# Side-chain chemistry of a minibinder against an ADF-H domain

A site that mixes exposed methionine and isoleucine side chains with acidic and basic groups poses a chemical problem: a binder must cover the nonpolar surface while compensating any polar groups it shields from water. Here the site belongs to an ADF-H domain-containing protein, and the binder is a helical protein of 74 residues. All structures and binding outcomes described are computed predictions, not assay measurements.

Target sequence: MNREVKVDTPEILEAYERVRSDKDETNWLLLSNASGKDKELTLTATGSGGLDELTSRFDEGQGQFGYVRVEYANDSESTRVKFVLVVWIGREVRGMRMRGVINETNEVKRVLSHFSFDIKTDDKAELKTADVVQKLRRAGGADYNGGRG

Starting binder: MTLADYEQMHSDYRQAEYMTRRRYERAKAAANTPEGRAGHRLARRHLEEFLELYRRFLVELAAARERDRRERGQ

Predicted structure:
């Protein structure tokens, strides 16, 4: 049953490409499964307001996935673009649904596969843009500039 | 599912266990009113439900690891 979660639908793939594109202002997408059924993960929103806007859309009753383009200054001469996957597990999510979220995460990572790291959380305070950028700065050399961790 | 899939899910289960235990401990610490005590009982039930699902997953993981070992000639 777990392998039947379908994430590679046309709508999701199109949104994924928009978020990854330098030419599109869209910089986040939100996948939700409001029905709670394992096979019904769908694209429910996109936007251009960055991680803070994405975070405002997470619902305490749902397991949801955010994929977000984050731009930050690498140094005085350059800007880096990185991608982060957020696995939101709302505080009202229960055990059976928790297993569903785990199954969905596996498939989401296979399809939305280009990201620096993922954050699994039930606390919006862990998703402040400045904190996420700080994490990206520490990881940046491993992702782009070198073979050292 | 491949063994690699099971191992990724194992990592996700460990993180979910940590999250669920934190929710339980917070609810237990806040059990100072009738509402808090009801919340504690609910959080305990959720933790127990999650742990049962995780236990079932661990049985599946062990089987997957054994199948992989046999297929590698070990």
């Amino acid at each position: 049953m777990n392998r039947e979660v379908k994430v590679d639908t046309p709508e999701i793939l199109e949104a994924y490409e928009r978020v990854r594109s330098d030419k599109d202002e869209t910089n986040w997408l939100l996948l939700s499964n409001a029905s709670g059924k394992d096979k019904e993960l769908t694209l429910t929103a996109t936007g251009s307001g960055g991680l803070d806007e994405l975070t405002s859309r997470f619902d305490e009753g749902q397991g949801q996935f955010g994929y977000v383009r984050v731009e930050y200054a690498n140094d005085s001469e350059s800007t880096r673009v990185k991608f982060v996957l957020v696995v939101w597990i709302g505080r009202e999510v229960r055990g059976m649904r928790m297993r569903g979220v785990i199954n969905e995460t596996n498939e989401v990572k296979r399809v939305l596969s280009h990201f620096s790291f993922d954050i699994k959380t039930d606390d919006k305070a862990e998703l402040k843009t400045a904190d996420v950028v700080q994490k990206l700065r520490r990881a940046g050399g491993a992702d782009y500039n070198g073979g050292r961790g | 599912m491949t063994l690699a899939d099971y191992e990724q899910m194992h990592s996700d289960y460990r993180q979910a266990e940590y999250m669920t235990r934190r929710r339980y401990e917070r609810a237990k610490a806040a059990a100072n009113t009738p509402e808090g005590r009801a919340g504690h009982r609910l959080a305990r039930r959720h933790l127990e439900e999650f742990l049962e699902l995780y236990r079932r997953f661990l049985v599946e993981l062990a089987a997957a690891r054994e199948r992989d070992r046999r297929e590698r000639g070990q």

Each round mutates the parent, meaning the best design so far, and is compared with it. Mutations always refer to the binder, and residues numbered above 74 always belong to the target.

## Helix 1 and the polar borders of the site

The binder's first helix initially runs past target Ile102, Met98 and Ile89, with charged groups at both ends of this stretch. Its second helix meets target Arg94, Met96, Met98 and Arg99.

Round 1 combines Y13W and R23N. Binder Tyr13 rests on target Ile102, while Arg23 hydrogen-bonds to the backbone of Ile89 and Gly90, lies against Arg91 and forms a salt bridge with Asp122. Predicted binding is essentially unchanged, and the parent stays. Trp13 reaches both Arg99 and Ile102, whereas Asn23 only grazes Asp122. The larger ring and a new salt bridge from binder Arg26 to Asp123 may offset the lost arginine.

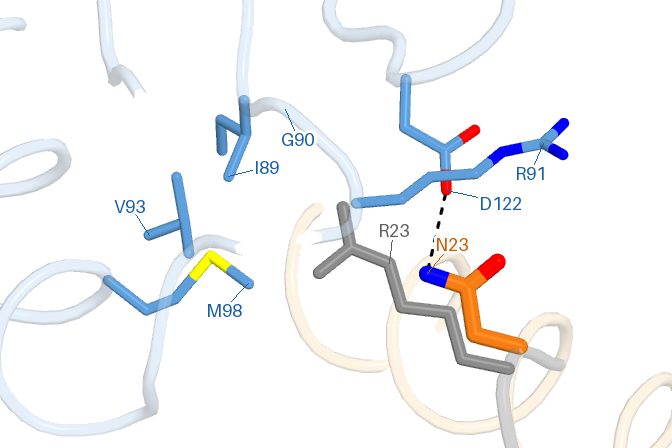
R23N, with the old side chain in gray, the new one in orange, and target residues including Ile89, Gly90, Arg91 and Asp122 in blue. These views use one predicted model apiece and draw its polar contacts as dashes; the discussion ignores those that don't recur across predictions.

Round 2 introduces M1E and D12R. Binder Met1 has no lasting contact, but Asp12 touches target Ile102 and pairs with Lys109 and Lys120. The variant ranks lower and cannot be placed reliably on the target. Repulsion between Arg12 and the lysines is a plausible cause.

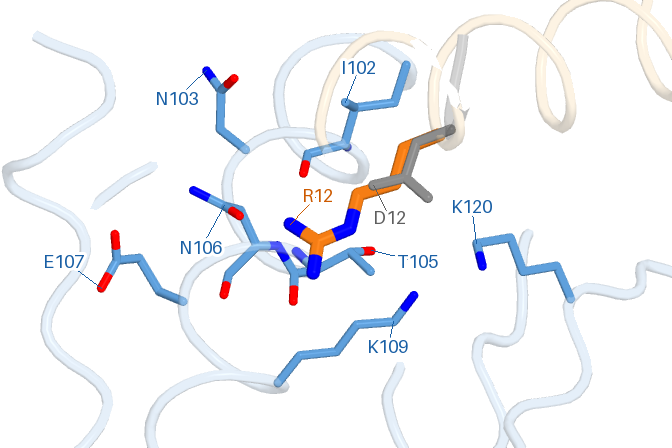
D12R overlaid on the parent's pose, near target Ile102, Lys109 and Lys120.

Round 3 brings together Q8K, M9V and E49Y. Binder Met9 lies on target Ile102, Gln8 skims Asn106 and Lys109, and Glu49 skims Arg94 and Gly95. The set is expected to reduce affinity. Tyr49 settles on Gly95 and Met96, among other new contacts, but neither Lys8 nor Val9 engages steadily. Binder Tyr13 also leaves Ile102 and Phe50 leaves Met98, so lost nonpolar coverage may outweigh the gains.

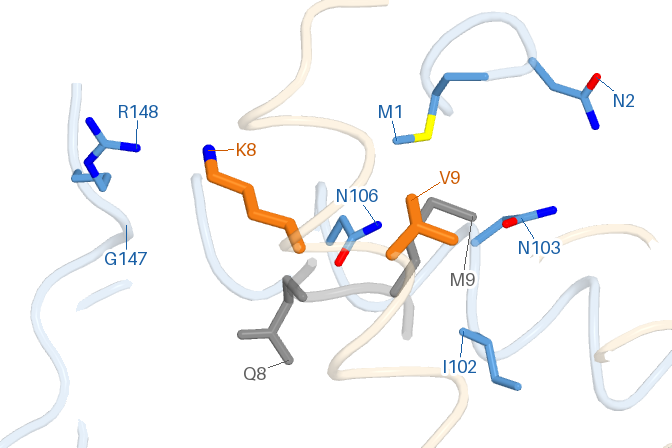
M9V and Q8K with target residues including Ile102, Asn103 and Asn106.

In round 4, D12P and R23K replace the partners of the target's lysines and of Asp122. Predicted binding is sharply reduced, with no dependable bound arrangement. Proline removes a charge and may distort helix 1, while lysine keeps its charge but lacks arginine's broad array of hydrogen-bond donors.

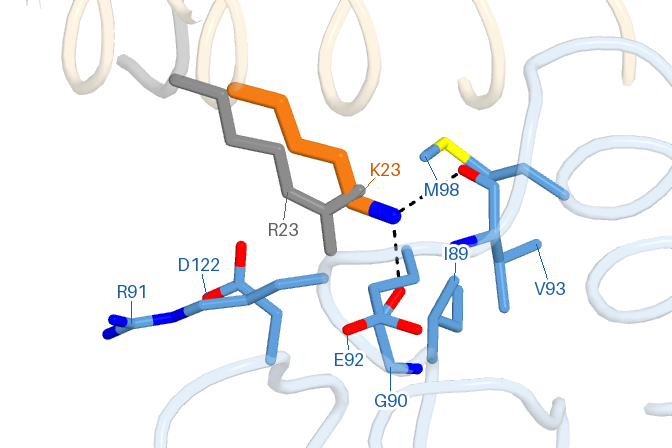
R23K beside target Ile89, Gly90, Arg91 and Asp122.

## The target's strands, loops and methionines

Round 5 pairs M19H with L42P. Binder Met19 sits against target Ile89, Thr121 and Asp122, and Leu42 brushes Arg94. This design ranks far lower, and its position is uncertain. Polar histidine may suit Ile89 poorly, or proline may disrupt helix 2.

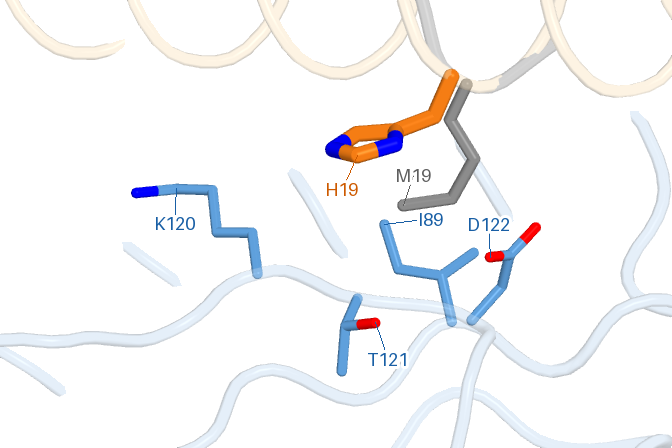
M19H among target Ile89, Lys120, Thr121 and Asp122.

Round 6 makes M9I, Q15N and R23P, at residues touching target Ile102, Lys120 and the Gly90 region, respectively. A large loss of affinity is predicted, and no clear binding mode emerges. Proline cannot donate Arg23's hydrogen bonds, which offers one explanation.

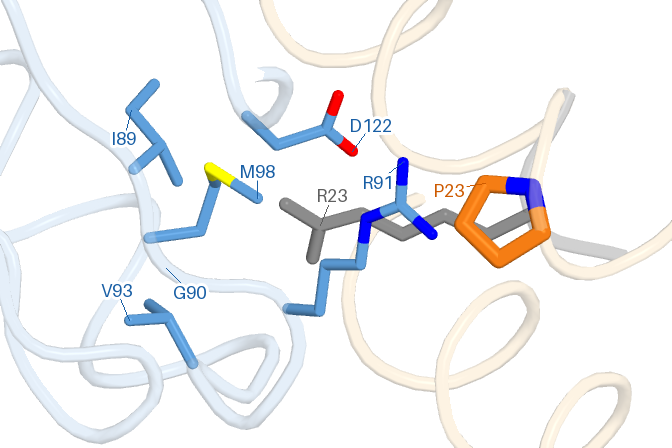
R23P superimposed on the parent's pose, with target Ile89, Gly90 and Asp122.

Round 7 tests Y13E, R23I and R26Y. Alongside Tyr13's contact with target Ile102 and Arg23's polar network, this alters Arg26, which sits near the like-charged target Arg91. The variant ranks far lower and has no reliable placement. Any relief of repulsion is probably outweighed by lost hydrogen bonds or by putting a carboxylate beside nonpolar surface.

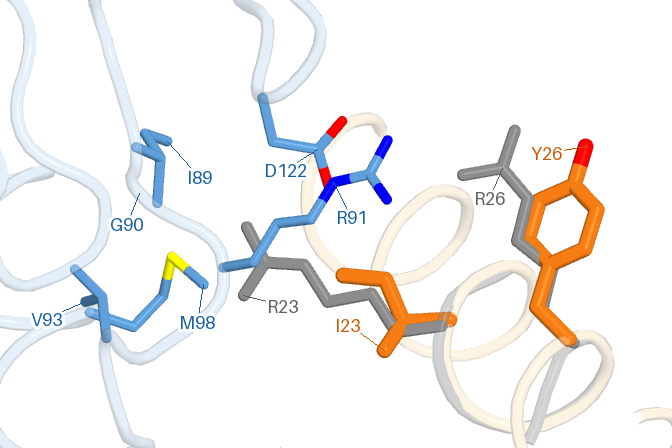
R23I and R26Y laid onto the parent's pose, near target Gly90, Arg91 and Asp122.

In round 8, M9Q and F50K replace side chains resting on target Ile102 and Met98. Predicted binding is greatly reduced, leaving the new contacts unresolved. Both substitutions put polar groups against hydrophobic partners, which likely makes burial less favorable.

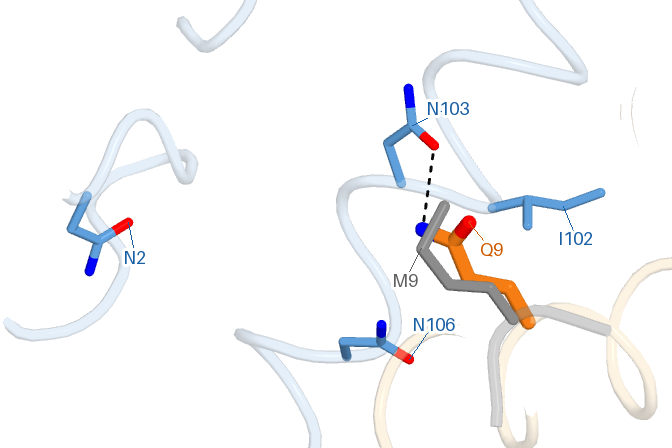
M9Q near target Ile102, Asn103 and Asn106.

Round 9 applies R23H and L53H, changing the arginine at the target backbone and the leucine against Met96 and Arg99. The design ranks far below the parent, without a well-defined complex. Histidine probably reproduces neither arginine's reach and charge nor leucine's nonpolar fit.

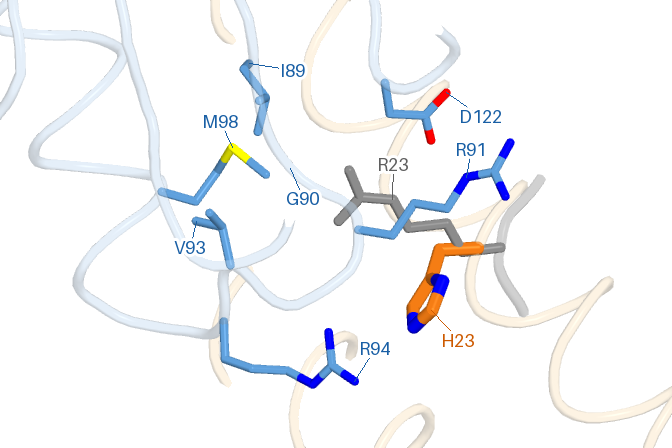
R23H with target Ile89, Gly90, Arg91 and Asp122.

Round 10 combines R23V, at the partner of target Asp122, with L42E, at the fringe of Arg94. The pair is expected to reduce affinity substantially, and the bound geometry is uncertain. Although Glu42 could in principle attract Arg94, valine can make none of Arg23's side-chain hydrogen bonds, a likely cost. The starting design remains the parent.

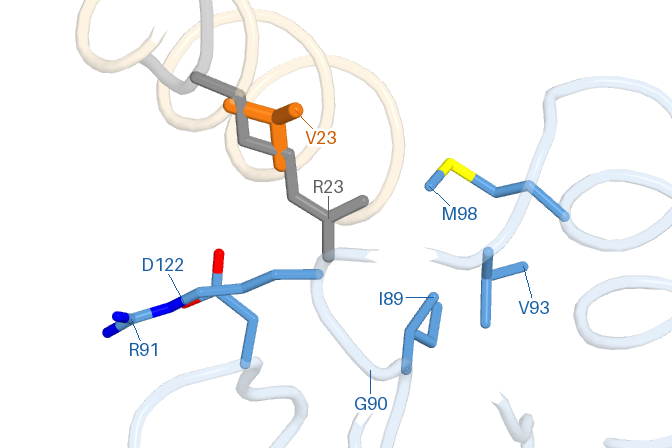
R23V facing target Ile89, Gly90, Arg91 and Asp122.

## The surface around target Ile102 and Lys120

Round 11 introduces D12E and A16V. Binder Asp12 touches target Ile102 and bridges to Lys109 and Lys120, while Ala16 touches Met98. Predicted binding is improved, and this variant becomes the parent. Glu12 keeps the salt bridges and reaches Thr105, though it approaches acidic Asp118. Val16 contacts Ile89, Met98, Ile102 and Lys120, and binder Arg26 gains a salt bridge to Asp122. Valine plausibly fills space that alanine leaves open, but this round does not separate the mutations.

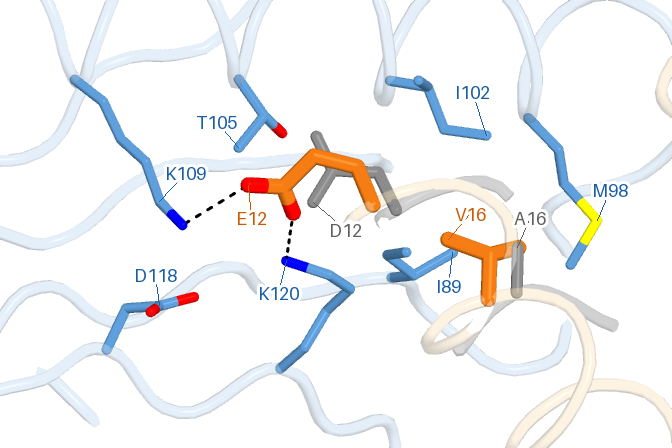
D12E and A16V against target Ile89, Met98, Ile102, Thr105, Lys109 and Lys120.

Round 12 makes M9V and E12A, shortening the side chains that meet target Ile102 and the lysines. The result ranks lower. Both new residues make only glancing contact, and Val16 loses Lys120. Missing salt bridges and thinner packing could each contribute.

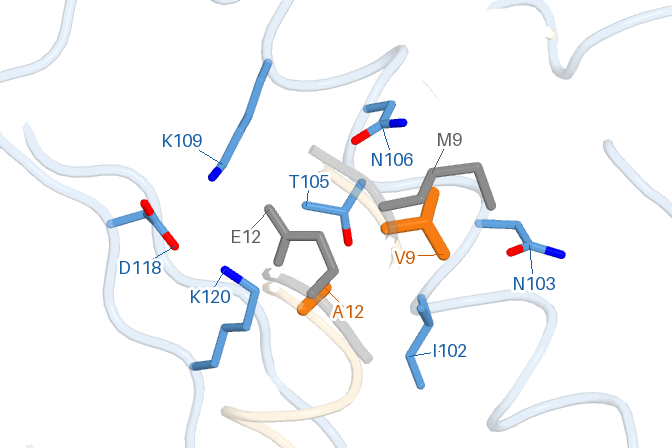
E12A and M9V near target Ile102, Asn106, Lys109 and Lys120.

In round 13, Y6E changes a residue with no persistent contact, and E12D restores the original partner of target Lys109 and Lys120. Predicted binding is about the same, so the parent keeps Tyr6 and Glu12. Glu6 stays unengaged and Asp12 maintains the salt bridges. Either acid apparently serves in this pose, which suggests that Val16 supplies most of the gain in round 11.

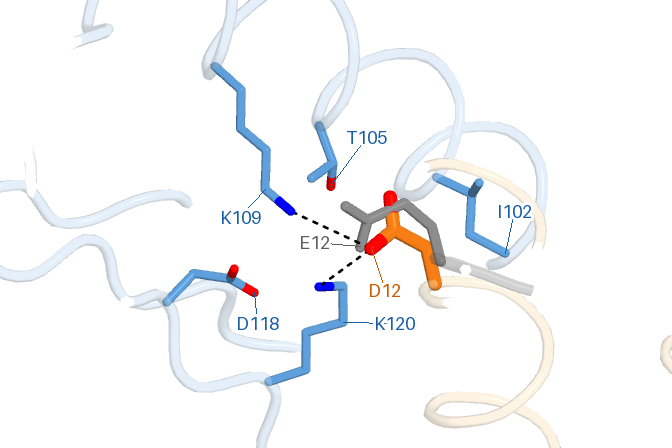
E12D beside target Lys109, Asp118 and Lys120.

Round 14 combines E12L, R23M and R26N. In the parent, Glu12 pairs with the target's lysines and both arginines pair with Asp122. Expected affinity falls steeply, and no trustworthy placement results. Removing complementary charges at both ends of the contact surface is the likely reason.

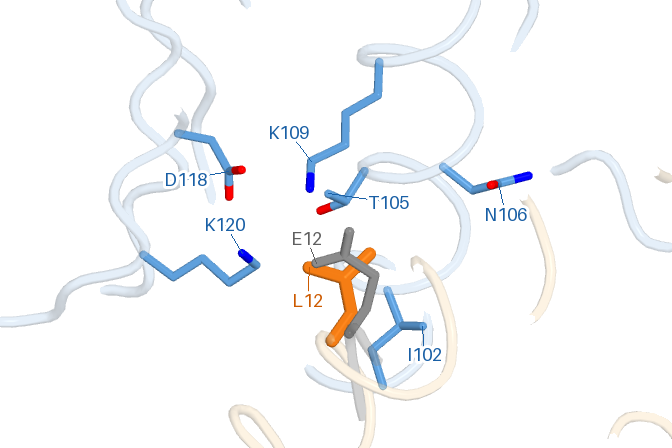
E12L with target Thr105, Lys109, Asp118 and Lys120.

## Along helix 1, from target Asn106 to Asp122

Round 15 tests M9I and T20P. Binder Met9 lies against target Ile102, and Thr20 only brushes Met98. The variant ranks far higher, and both mutations are carried forward. Ile9 meets Asn106, Pro20 rests on Met98, and binder Asp5 gains a hydrogen bond to Asn106. Arg22 also replaces Arg26 in pairing with Asp122. Proline usually strains a helix, but here it may adjust how helix 1 sits; the contacts do not fully explain so large a gain.

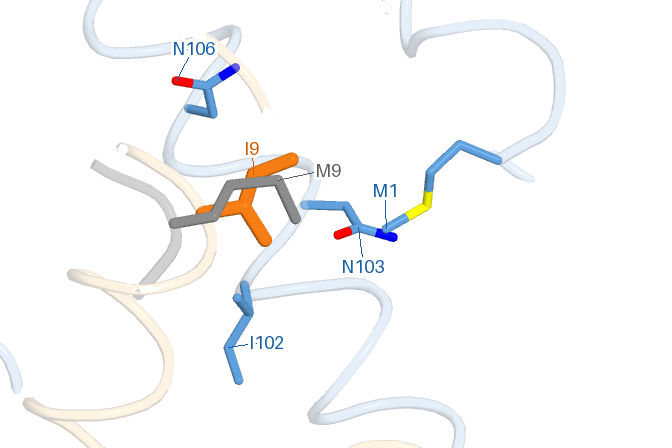
M9I near target Ile102, Asn103 and Asn106.

Round 16 pairs Y6I with R23L. Binder Tyr6 has no stable partner, while Arg23 now hydrogen-bonds to the backbone of target Ile89, Gly90 and Val93 and still pairs with Asp122. Predicted binding is strongly reduced. Leu23 retains only the packing against Arg91, and binder Asp5 loses its links to Asn106 and Arg110. Since Ile6 also makes no steady contact, loss of the arginine's polar network is the more likely cause.

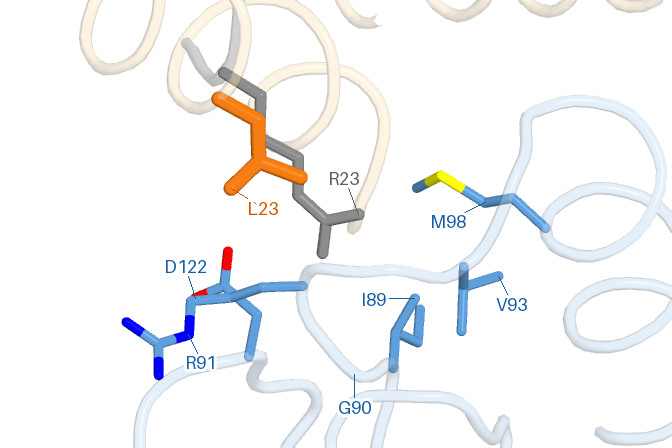
R23L beside target Ile89, Gly90, Arg91, Val93 and Asp122.

Round 17 introduces I9E and E49R. Binder Ile9 touches target Asn106, and Glu49 in this parent lies on Gly95 and Met96. This combination ranks far lower. Glu9 pairs with Arg99 and contacts Ile102, but Arg49 scarcely reaches Met96, and binder Asp5 and Gln8 lose their hold around Asn106. The new salt bridge apparently cannot repay these losses, and Arg49 may also be unfavorable near target Arg94.

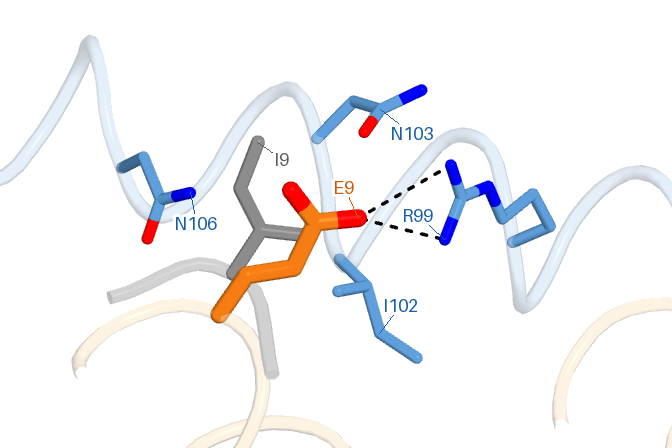
I9E with target Arg99, Ile102, Asn103 and Asn106.

Round 18 makes I9M, M19F and P20T. Binder Ile9 contacts target Asn106, Met19 covers Ile89, Lys120 and Thr121, and Pro20 touches Met98. The set is expected to enhance affinity and is adopted. Phe19 keeps methionine's partners and adds Met98 and Asp122, while the restored Met9 and Thr20 make only faint contact. The binder shifts, bringing Glu12 to Arg99 and Ile102 and releasing Asp5 and Gln8 from Asn106. The broad aromatic ring probably favors this seating, since M19F is the only difference from the round 11 design.

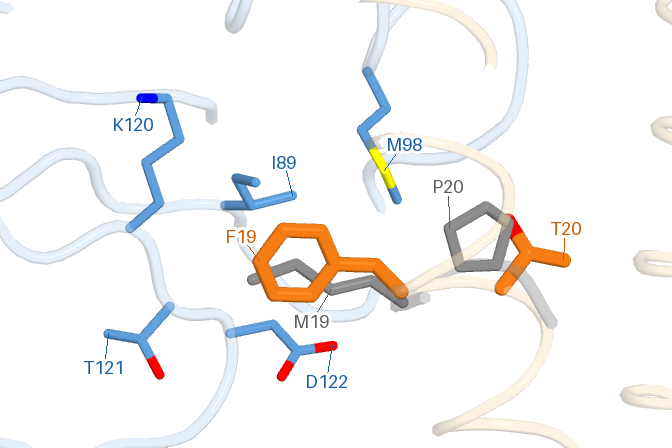
M19F and P20T against target Ile89, Met98, Lys120, Thr121 and Asp122.

## The interface as a whole

The round 18 design is the best overall. With the net mutations D12E, A16V and M19F, it ranks far higher than the start, and its interface is predicted with confidence.

Final binder: MTLADYEQMHSEYRQVEYFTRRRYERAKAAANTPEGRAGHRLARRHLEEFLELYRRFLVELAAARERDRRERGQ

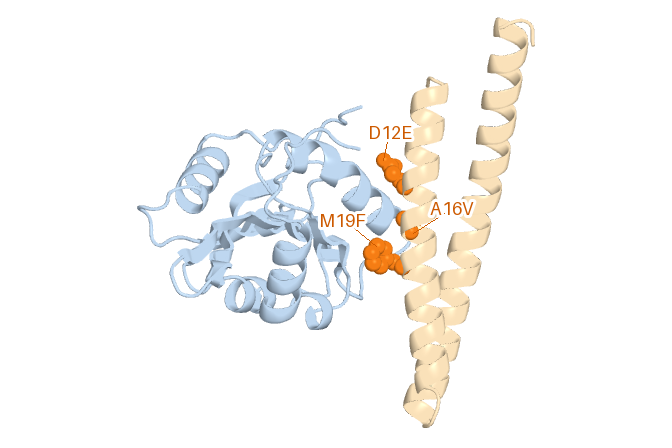
The final complex, with the target in pale blue, the binder in pale orange and side chains that differ from the start as orange spheres.

The predictions favor a nonpolar center on helix 1: a compact valine at position 16 against target Gly95, Met98 and Arg99, and an aromatic ring at 19 spanning Ile89, Met98 and the Lys120 strand. Binder Tyr13, Phe50 and Leu53 add hydrophobic cover over target Met96.

Around that center, they favor matched charges. An acid at position 12 meets the target's lysines or, in the final pose, Arg99. Binder His46 and Glu49 engage Arg94, while Arg22 and Arg26 face the acidic patch of Asp122, Asp123 and Glu126. Arginine suits position 23 because it reaches both Asp122 and the backbone around Gly90. Every variant replacing it ranks far lower except the one with Asn23 and Trp13, although all carry other mutations.

The modelled results argue against removing or reversing the charge at position 12, and against polar replacements at 19, 50 and 53, with the same caution about combined mutations. Proline appears to depend on its location: it occurs in a much higher-ranking variant at position 20, but only in much lower-ranking ones at 12, 23 and 42.